Designing a minibinder against ComK

A tyrosine sits in a loop of the competence protein ComK from Paracholeplasma, offering a broad aromatic ring for a binder to lean on. Nearby lie a phenylalanine, the edge of a strand and a greasy stretch of helix. Our 64-residue minibinder is modelled against this surface.

Target sequence: MLYIHQNATGAVLFFEKYQTQTEKPPISIIKLLCQEMLTTYEARLQQTKQRFKVNSLVPIYINSNILMIPTGSPRNYETVWVNYLKIASIQKYGTKTVVLFTNLHEIEVDMSYTRFKEKMKYCKIIYDYMENVQTQIF

Starting binder: DIRVPDLEKLSASDLRIILILFRHIGPDSDSGREPTIYFKDNDGTELKLDVDEDEFAEVIRRRS

Predicted structure:
């Protein structure tokens, strides 16, 4: 899964060659994915804020294949959830960012290049932490 | 005109996401209908995934 966008009907999930329409908002999709991992969105959000000192637009680690960056508030209609693990590159585009995915598809997101790059740095730290935890012997 | 998506072009992770959607967002089961997931390809062509949930879970298990 590359990203989640919203239209008038609900969340649209974008895969490499296909997209699928739902009747639920994007945040409901994020919550369902967290529940599949036996946790909640709220718990992931709170722990990520505290542990990594991320104050807003908090990246959500779901599993080794899914780490989602929100480009705005979950309540904002224009918010896009971008999978960090599917990003090939980013480029500055005025006050926005162009995201190139691993399938060579591009989208514009309403987030500055500097801010998006900062979120990607947090994503690397979060990803490395979560992958380390999974391999620790207690 | 309805086509079936090529499941081999979806990763095991993506198939699991689709199965989650199937289970939680699928059509009203009170009607006795089997759940159906609609896709669009890059050309905007509508595709249909109309499979038994157990068959879909088996595809995921074989590719894991």
């Amino acid at each position: 899964m590359l990203y989640i966008h919203q239209n008038a009907t609900g969340a649209v999930l974008f895969f490499e060659k296909y997209q699928t329409q739902t009747e639920k908002p994007p945040i409901s999709i994020i919550k369902l994915l967290c529940q599949e991992m036996l946790t909640t969105y709220e718990a992931r959000l709170q722990q990520t804020k505290q542990r990594f000192k991320v104050n807003s637009l908090v990246p959500i680690y779901i599993n080794s294949n899914i780490l989602m960056i929100p480009t705005g508030s979950p309540r904002n209609y224009e918010t896009v959830w971008v999978n960090y693990l599917k990003i090939a590159s980013i480029q500055k585009y005025g006050t926005k960012t162009v995201v190139l995915f691993t399938n060579l598809h591009e989208i514009e997101v309403d987030m500055s290049y500097t801010r998006f790059k900062e979120k990607m740095k947090y994503c690397k730290i979060i990803y490395d932490y979560m992958e380390n935890v999974q391999t620790q012997i207690f | 005109d309805i086509r079936v998506p090529d499941l081999e072009k979806l990763s095991a992770s993506d198939l699991r996401i689709i199965l989650i959607l199937f289970r939680h967002i699928g059509p009203d089961s009170d009607s006795g209908r089997e759940p159906t997931i609609y896709f669009k390809d890059n050309d905007g062509t509508e595709l249909k995934l109309d499979v038994d949930e157990d068959e879909f879970a088996e595809v995921i298990r074989r590719r894991s």

The tyrosine is the target's Y18, and binder residues including P5, L10 and F39 gather around it. The binder's first helix lies across the target's F15, L32 and L33, while its first strand runs beside the target's Q19 and T20.

Every structure and binding outcome here comes from computation, not experiment. Each design makes one substitution in the baseline, the best binder so far, and is compared with it.

We begin with I20K, in the binder's first helix, where isoleucine rests against the target's L32 and E36. Our model estimates that binding drops sharply. It cannot place this binder with any confidence. Lysine might pair with the glutamate, but a charge is probably a poor neighbor for the leucine.

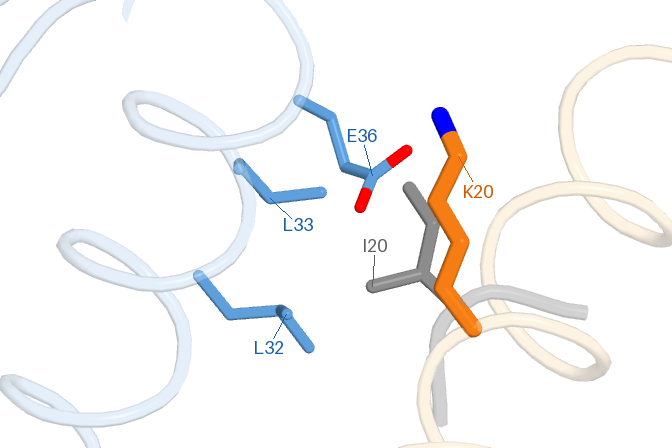
I20K with the target's L32, L33 and E36; in the close-ups, the old side chain is gray, the new one orange and target residues blue. Throughout, dashed lines are the polar contacts of just the one model drawn; some don't hold up in repeat predictions, and the text doesn't count them.

F39Q replaces a ring in the binder's first strand that touches the target's Y18 and T20. This design should bind about as avidly as the baseline. Glutamine still reaches Y18, but the binder shifts, losing the backbone pairing of its K40 with the target's Q19 and picking up contacts with the target's E23. The gains and losses may cancel.

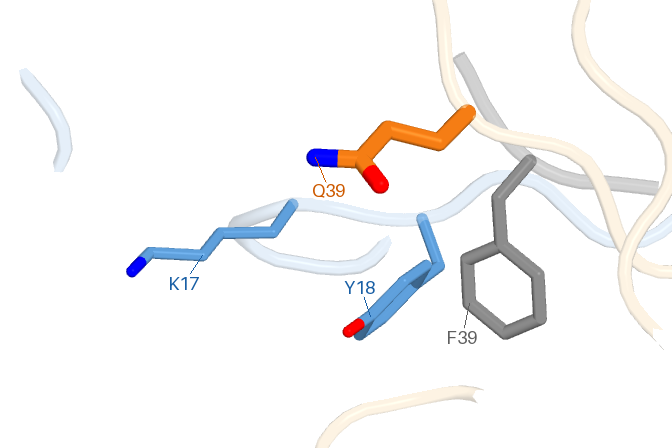
F39Q beside the target's K17 and Y18, with the old binder laid onto the new pose.

I37V shortens a loop residue just before that strand, one that only grazes the target's T20. The predicted effect on binding is essentially nil. Valine brushes T20 and Q21 just as lightly, so the missing carbon seems to contribute little.

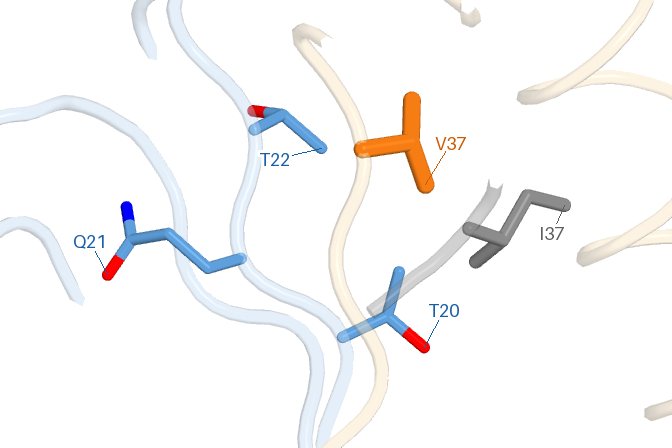
I37V near the target's T20, Q21 and T22, with the old binder laid onto the new pose.

F39V puts a small, branched side chain in place of the ring against the target's Y18 and T20. The result is likely a looser binder, and no reliable arrangement of the complex emerges. Valine suits strands, but it may lack the reach of phenylalanine or glutamine.

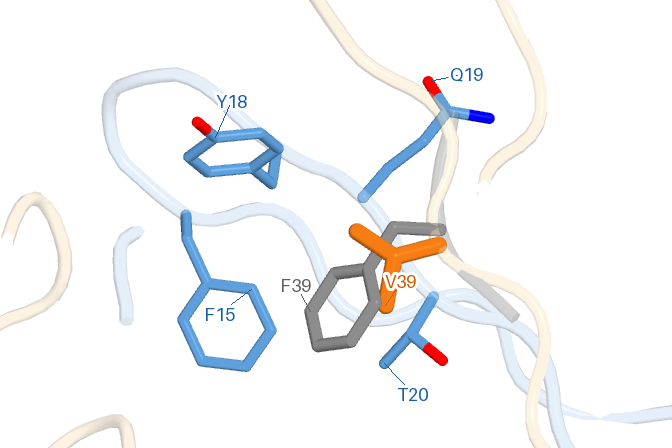
F39V with the target's F15, Y18, Q19 and T20.

D14P alters the first helix, where aspartate hydrogen-bonds to the backbone of the target's M1 and lies against its F15. This is likely a major setback. The model finds no convincing way to seat the binder. Proline cannot make that hydrogen bond and, lacking a backbone NH, may also distort the helix.

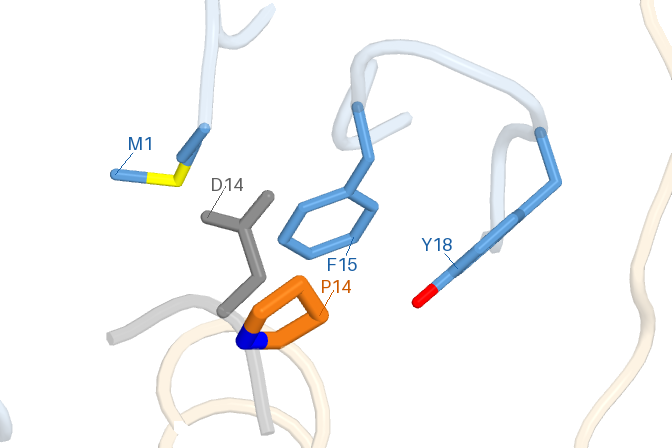
D14P with the target's M1, F15 and Y18.

I37T returns to the isoleucine that skims the target's T20. Our model estimates weaker binding and leaves the binder's placement uncertain. So faint a contact does not explain the loss. Since the similarly sized valine is tolerated, threonine's polar hydroxyl may be unsettling the binder's own packing.

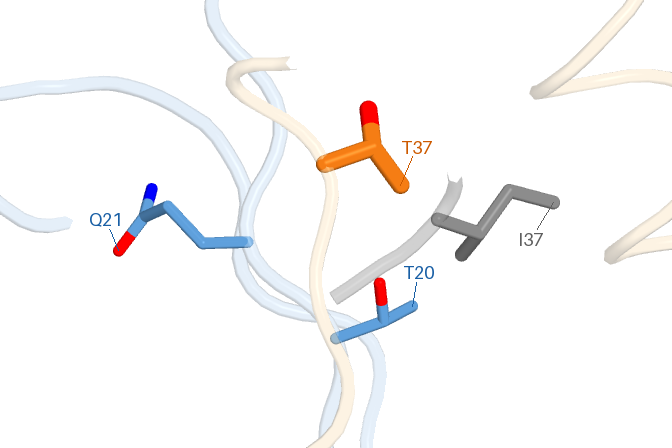
I37T near the target's T20 and Q21, with the variant laid onto the earlier design's pose.

N42E changes a loop residue just past the first strand, where asparagine hardly meets the target's E16 and K17. This design should bind more avidly than the baseline. Glutamate lies along K17, forms a salt bridge with it and hydrogen-bonds to the target's H105, while the binder's K9 settles against Y18. Extra length and a negative charge apparently let it engage partners that asparagine misses. N42E joins the baseline.

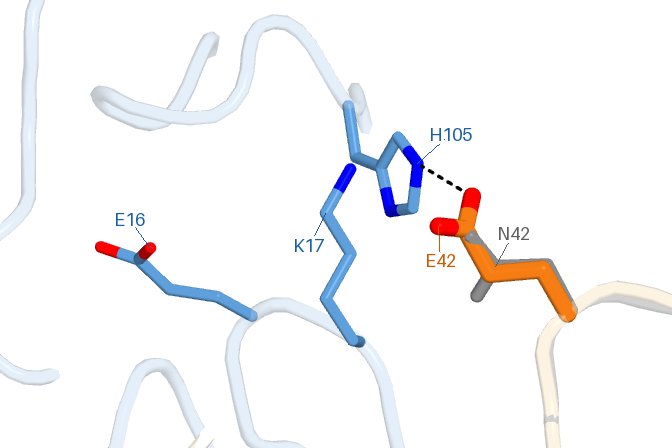
N42E with the target's E16, K17 and H105.

I20M swaps the isoleucine against the target's L32 and E36 for a longer, flexible side chain. What follows in the model is no net change in binding. Methionine keeps those contacts and adds the target's L33, which the binder's I17 gives up. Staying nonpolar probably preserves the fit, with the packing merely redistributed.

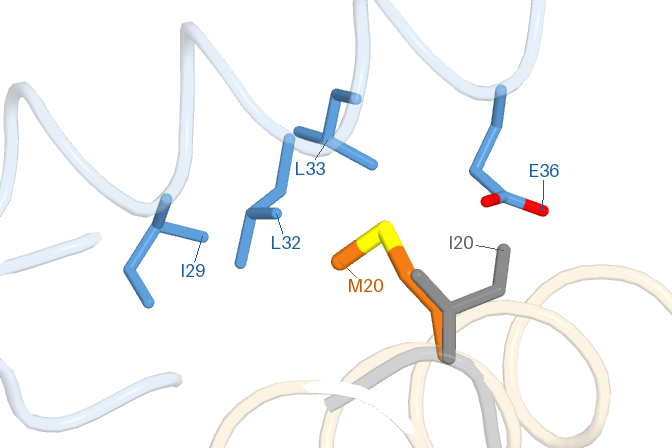
I20M with the target's I29, L32, L33 and E36.

D14E lengthens the acid that touches the target's F15 and bonds to the backbone of its M1. Binding is likely on par with the baseline. Glutamate stays against F15 and bonds to the backbone of the target's E16 instead, though some packing farther along the binder is lost. Either acid seems able to find a backbone partner while preserving the helix.

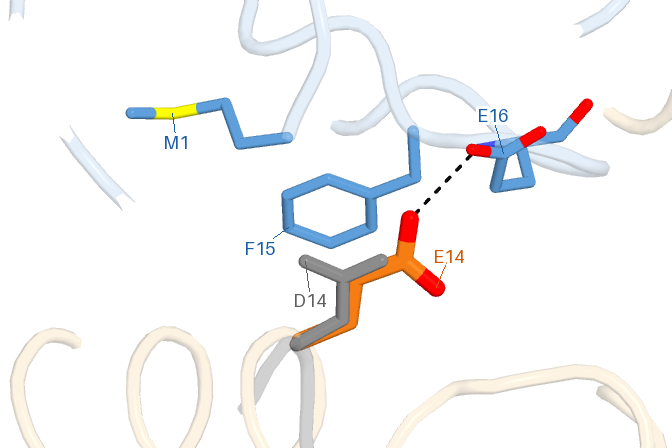
D14E with the target's M1, F15 and E16.

F39N trades the ring beside the target's Y18 and T20 for a short amide. This is likely a step backward. Asparagine touches Y18 and hydrogen-bonds to T20, but the binder's Y38 loses its backbone bond to T20, and its K9 leaves Y18. With valine also falling short and glutamine holding level, side-chain length may matter more here than polarity.

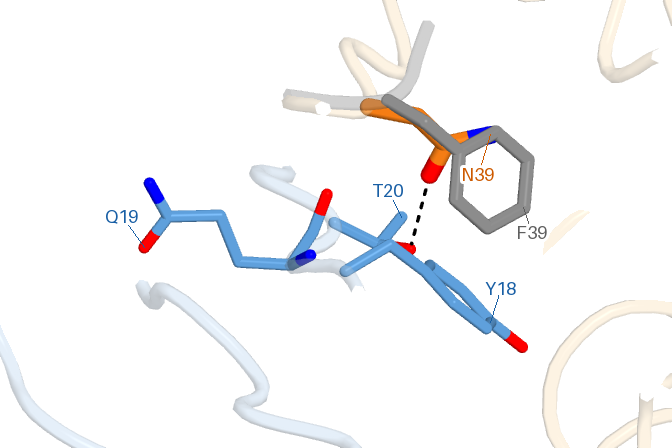
F39N with the target's Y18, Q19 and T20.

D6S changes a residue in the binder's opening loop whose backbone hydrogen-bonds to the target's Y18. Our model estimates that binding is about unchanged. Serine keeps the bond, as one might expect when the main chain does the work. The binder's I25 slips off the target's K24 and L32 at little apparent cost.

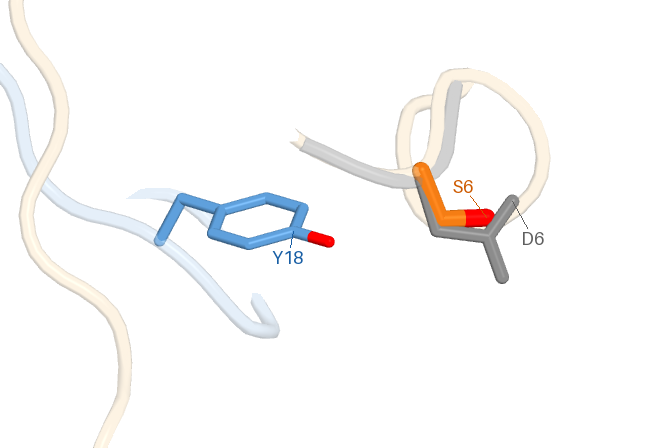
D6S beside the target's Y18.

D41N removes the charge from a strand residue that sits against the target's Y18. This design should bind less avidly than the baseline. Asparagine makes only glancing contact with the target's K17 and Y18, and the neighboring binder residue E42 loses its salt bridge to K17. The aspartate's negative charge may help hold this turn close to the lysine.

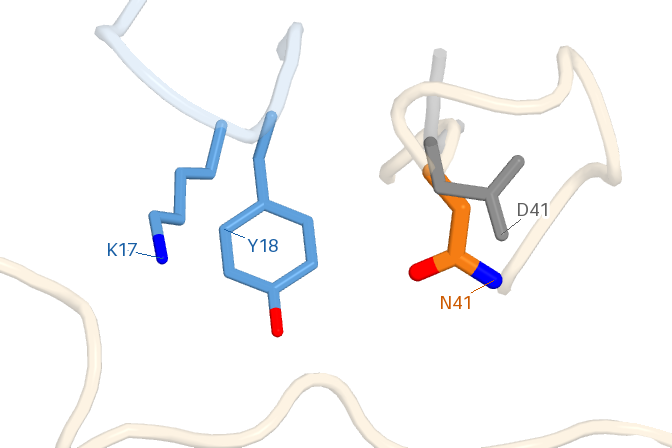
D41N with the target's K17 and Y18.

L10K puts a charge in the opening loop, where leucine touches both of the target's rings, F15 and Y18. What follows is a predicted loss of affinity. Lysine keeps only Y18, and the binder's P5 and D6 both lose their hold on that tyrosine. Leucine probably anchors the loop on the rings in a way that a charged chain cannot.

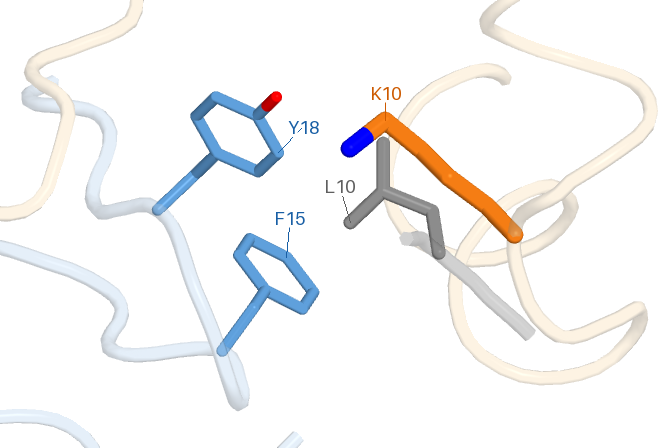
L10K with the target's F15 and Y18.

P5I replaces the proline that leans on the target's Y18 from the same loop. The result is likely a tighter binder. Isoleucine also leans on Y18, and the binder's T36 gains a backbone pairing with the target's E23. Meanwhile, the binder's F39 and D41 leave Y18, and its Y38 loses the bond to T20. A larger nonpolar side chain may cover the ring better, though these mixed changes leave the cause open. P5I is carried forward with N42E.

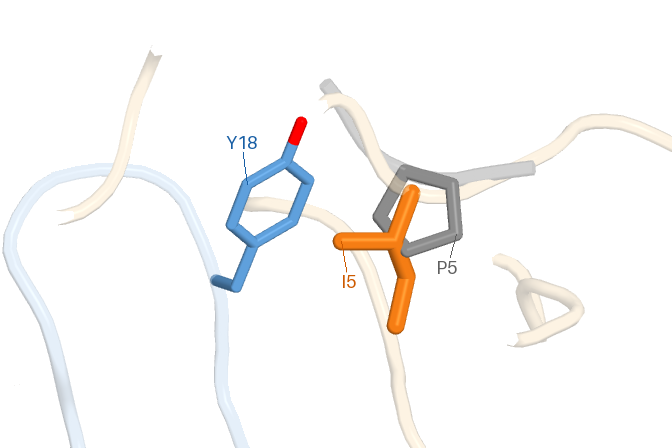
P5I beside the target's Y18.

I20R brings arginine to the helix position that meets the target's L32 and E36. It is likely a severe setback. Arginine forms a salt bridge with E36 but abandons L32, and the binder's L21 loses the target's I29. Taken with lysine and methionine, this suggests that an ion pair cannot make up for disturbing a nonpolar patch.

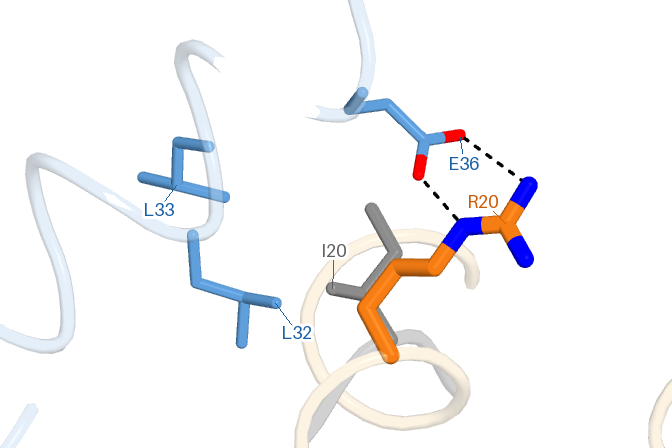
I20R with the target's L32, L33 and E36.

G26P changes a glycine in the loop after the first helix, which has no lasting contact with the target. Our model estimates a large boost in binding. Proline makes no stable contact either. Elsewhere, the binder's Y38 bonds to the target's T20 again, its D41 returns to Y18 and its E42 makes the salt bridge with K17, while its T36 lets go of E23. Proline may stiffen the loop and so help position the strand beyond it. G26P enters the baseline.

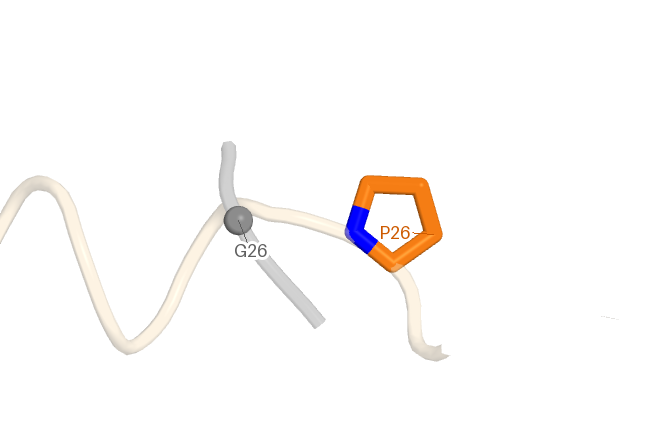
G26P, with the old binder laid onto the new pose and no target residue close enough to draw.

The best design overall combines P5I, G26P and N42E. It is predicted to bind far better than the starting binder, with a confidently modelled interface.

Final binder: DIRVIDLEKLSASDLRIILILFRHIPPDSDSGREPTIYFKDEDGTELKLDVDEDEFAEVIRRRS

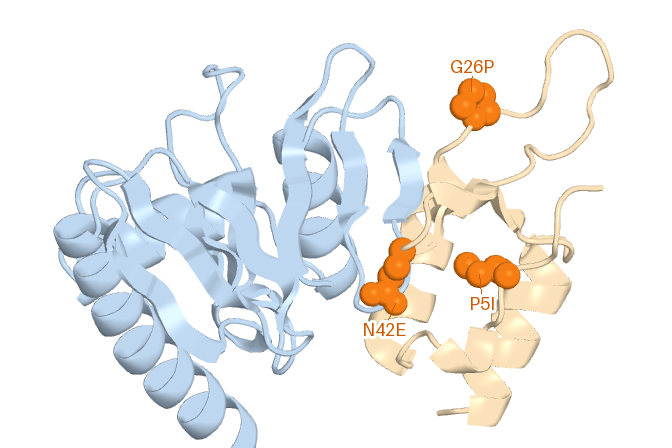
The final complex, with the target pale blue, the binder pale orange and the side chains that differ from the start as orange spheres.

Against this target, the predictions favor nonpolar cover for the aromatic rings, with the binder's I5 on Y18 and its L10 on both F15 and Y18. Along the binder's helix, I17, I18 and L21 supply further greasy contacts, and position 20 does best with isoleucine or methionine. Position 14 accepts either acid to bond with the target's backbone, while position 6 works through its own backbone and tolerates serine.

Beside the target's Q19 and T20, the models favor a strand held by backbone bonds from binder positions 38 and 40, with a nonpolar residue at 37 and a long side chain at 39. They prefer aspartate at 41 and glutamate at 42, facing the target's K17 and H105, and proline at 26, away from the interface. They disfavor positive charge at binder positions 10 and 20, proline at 14, threonine at 37, short side chains at 39 and loss of the charge at 41.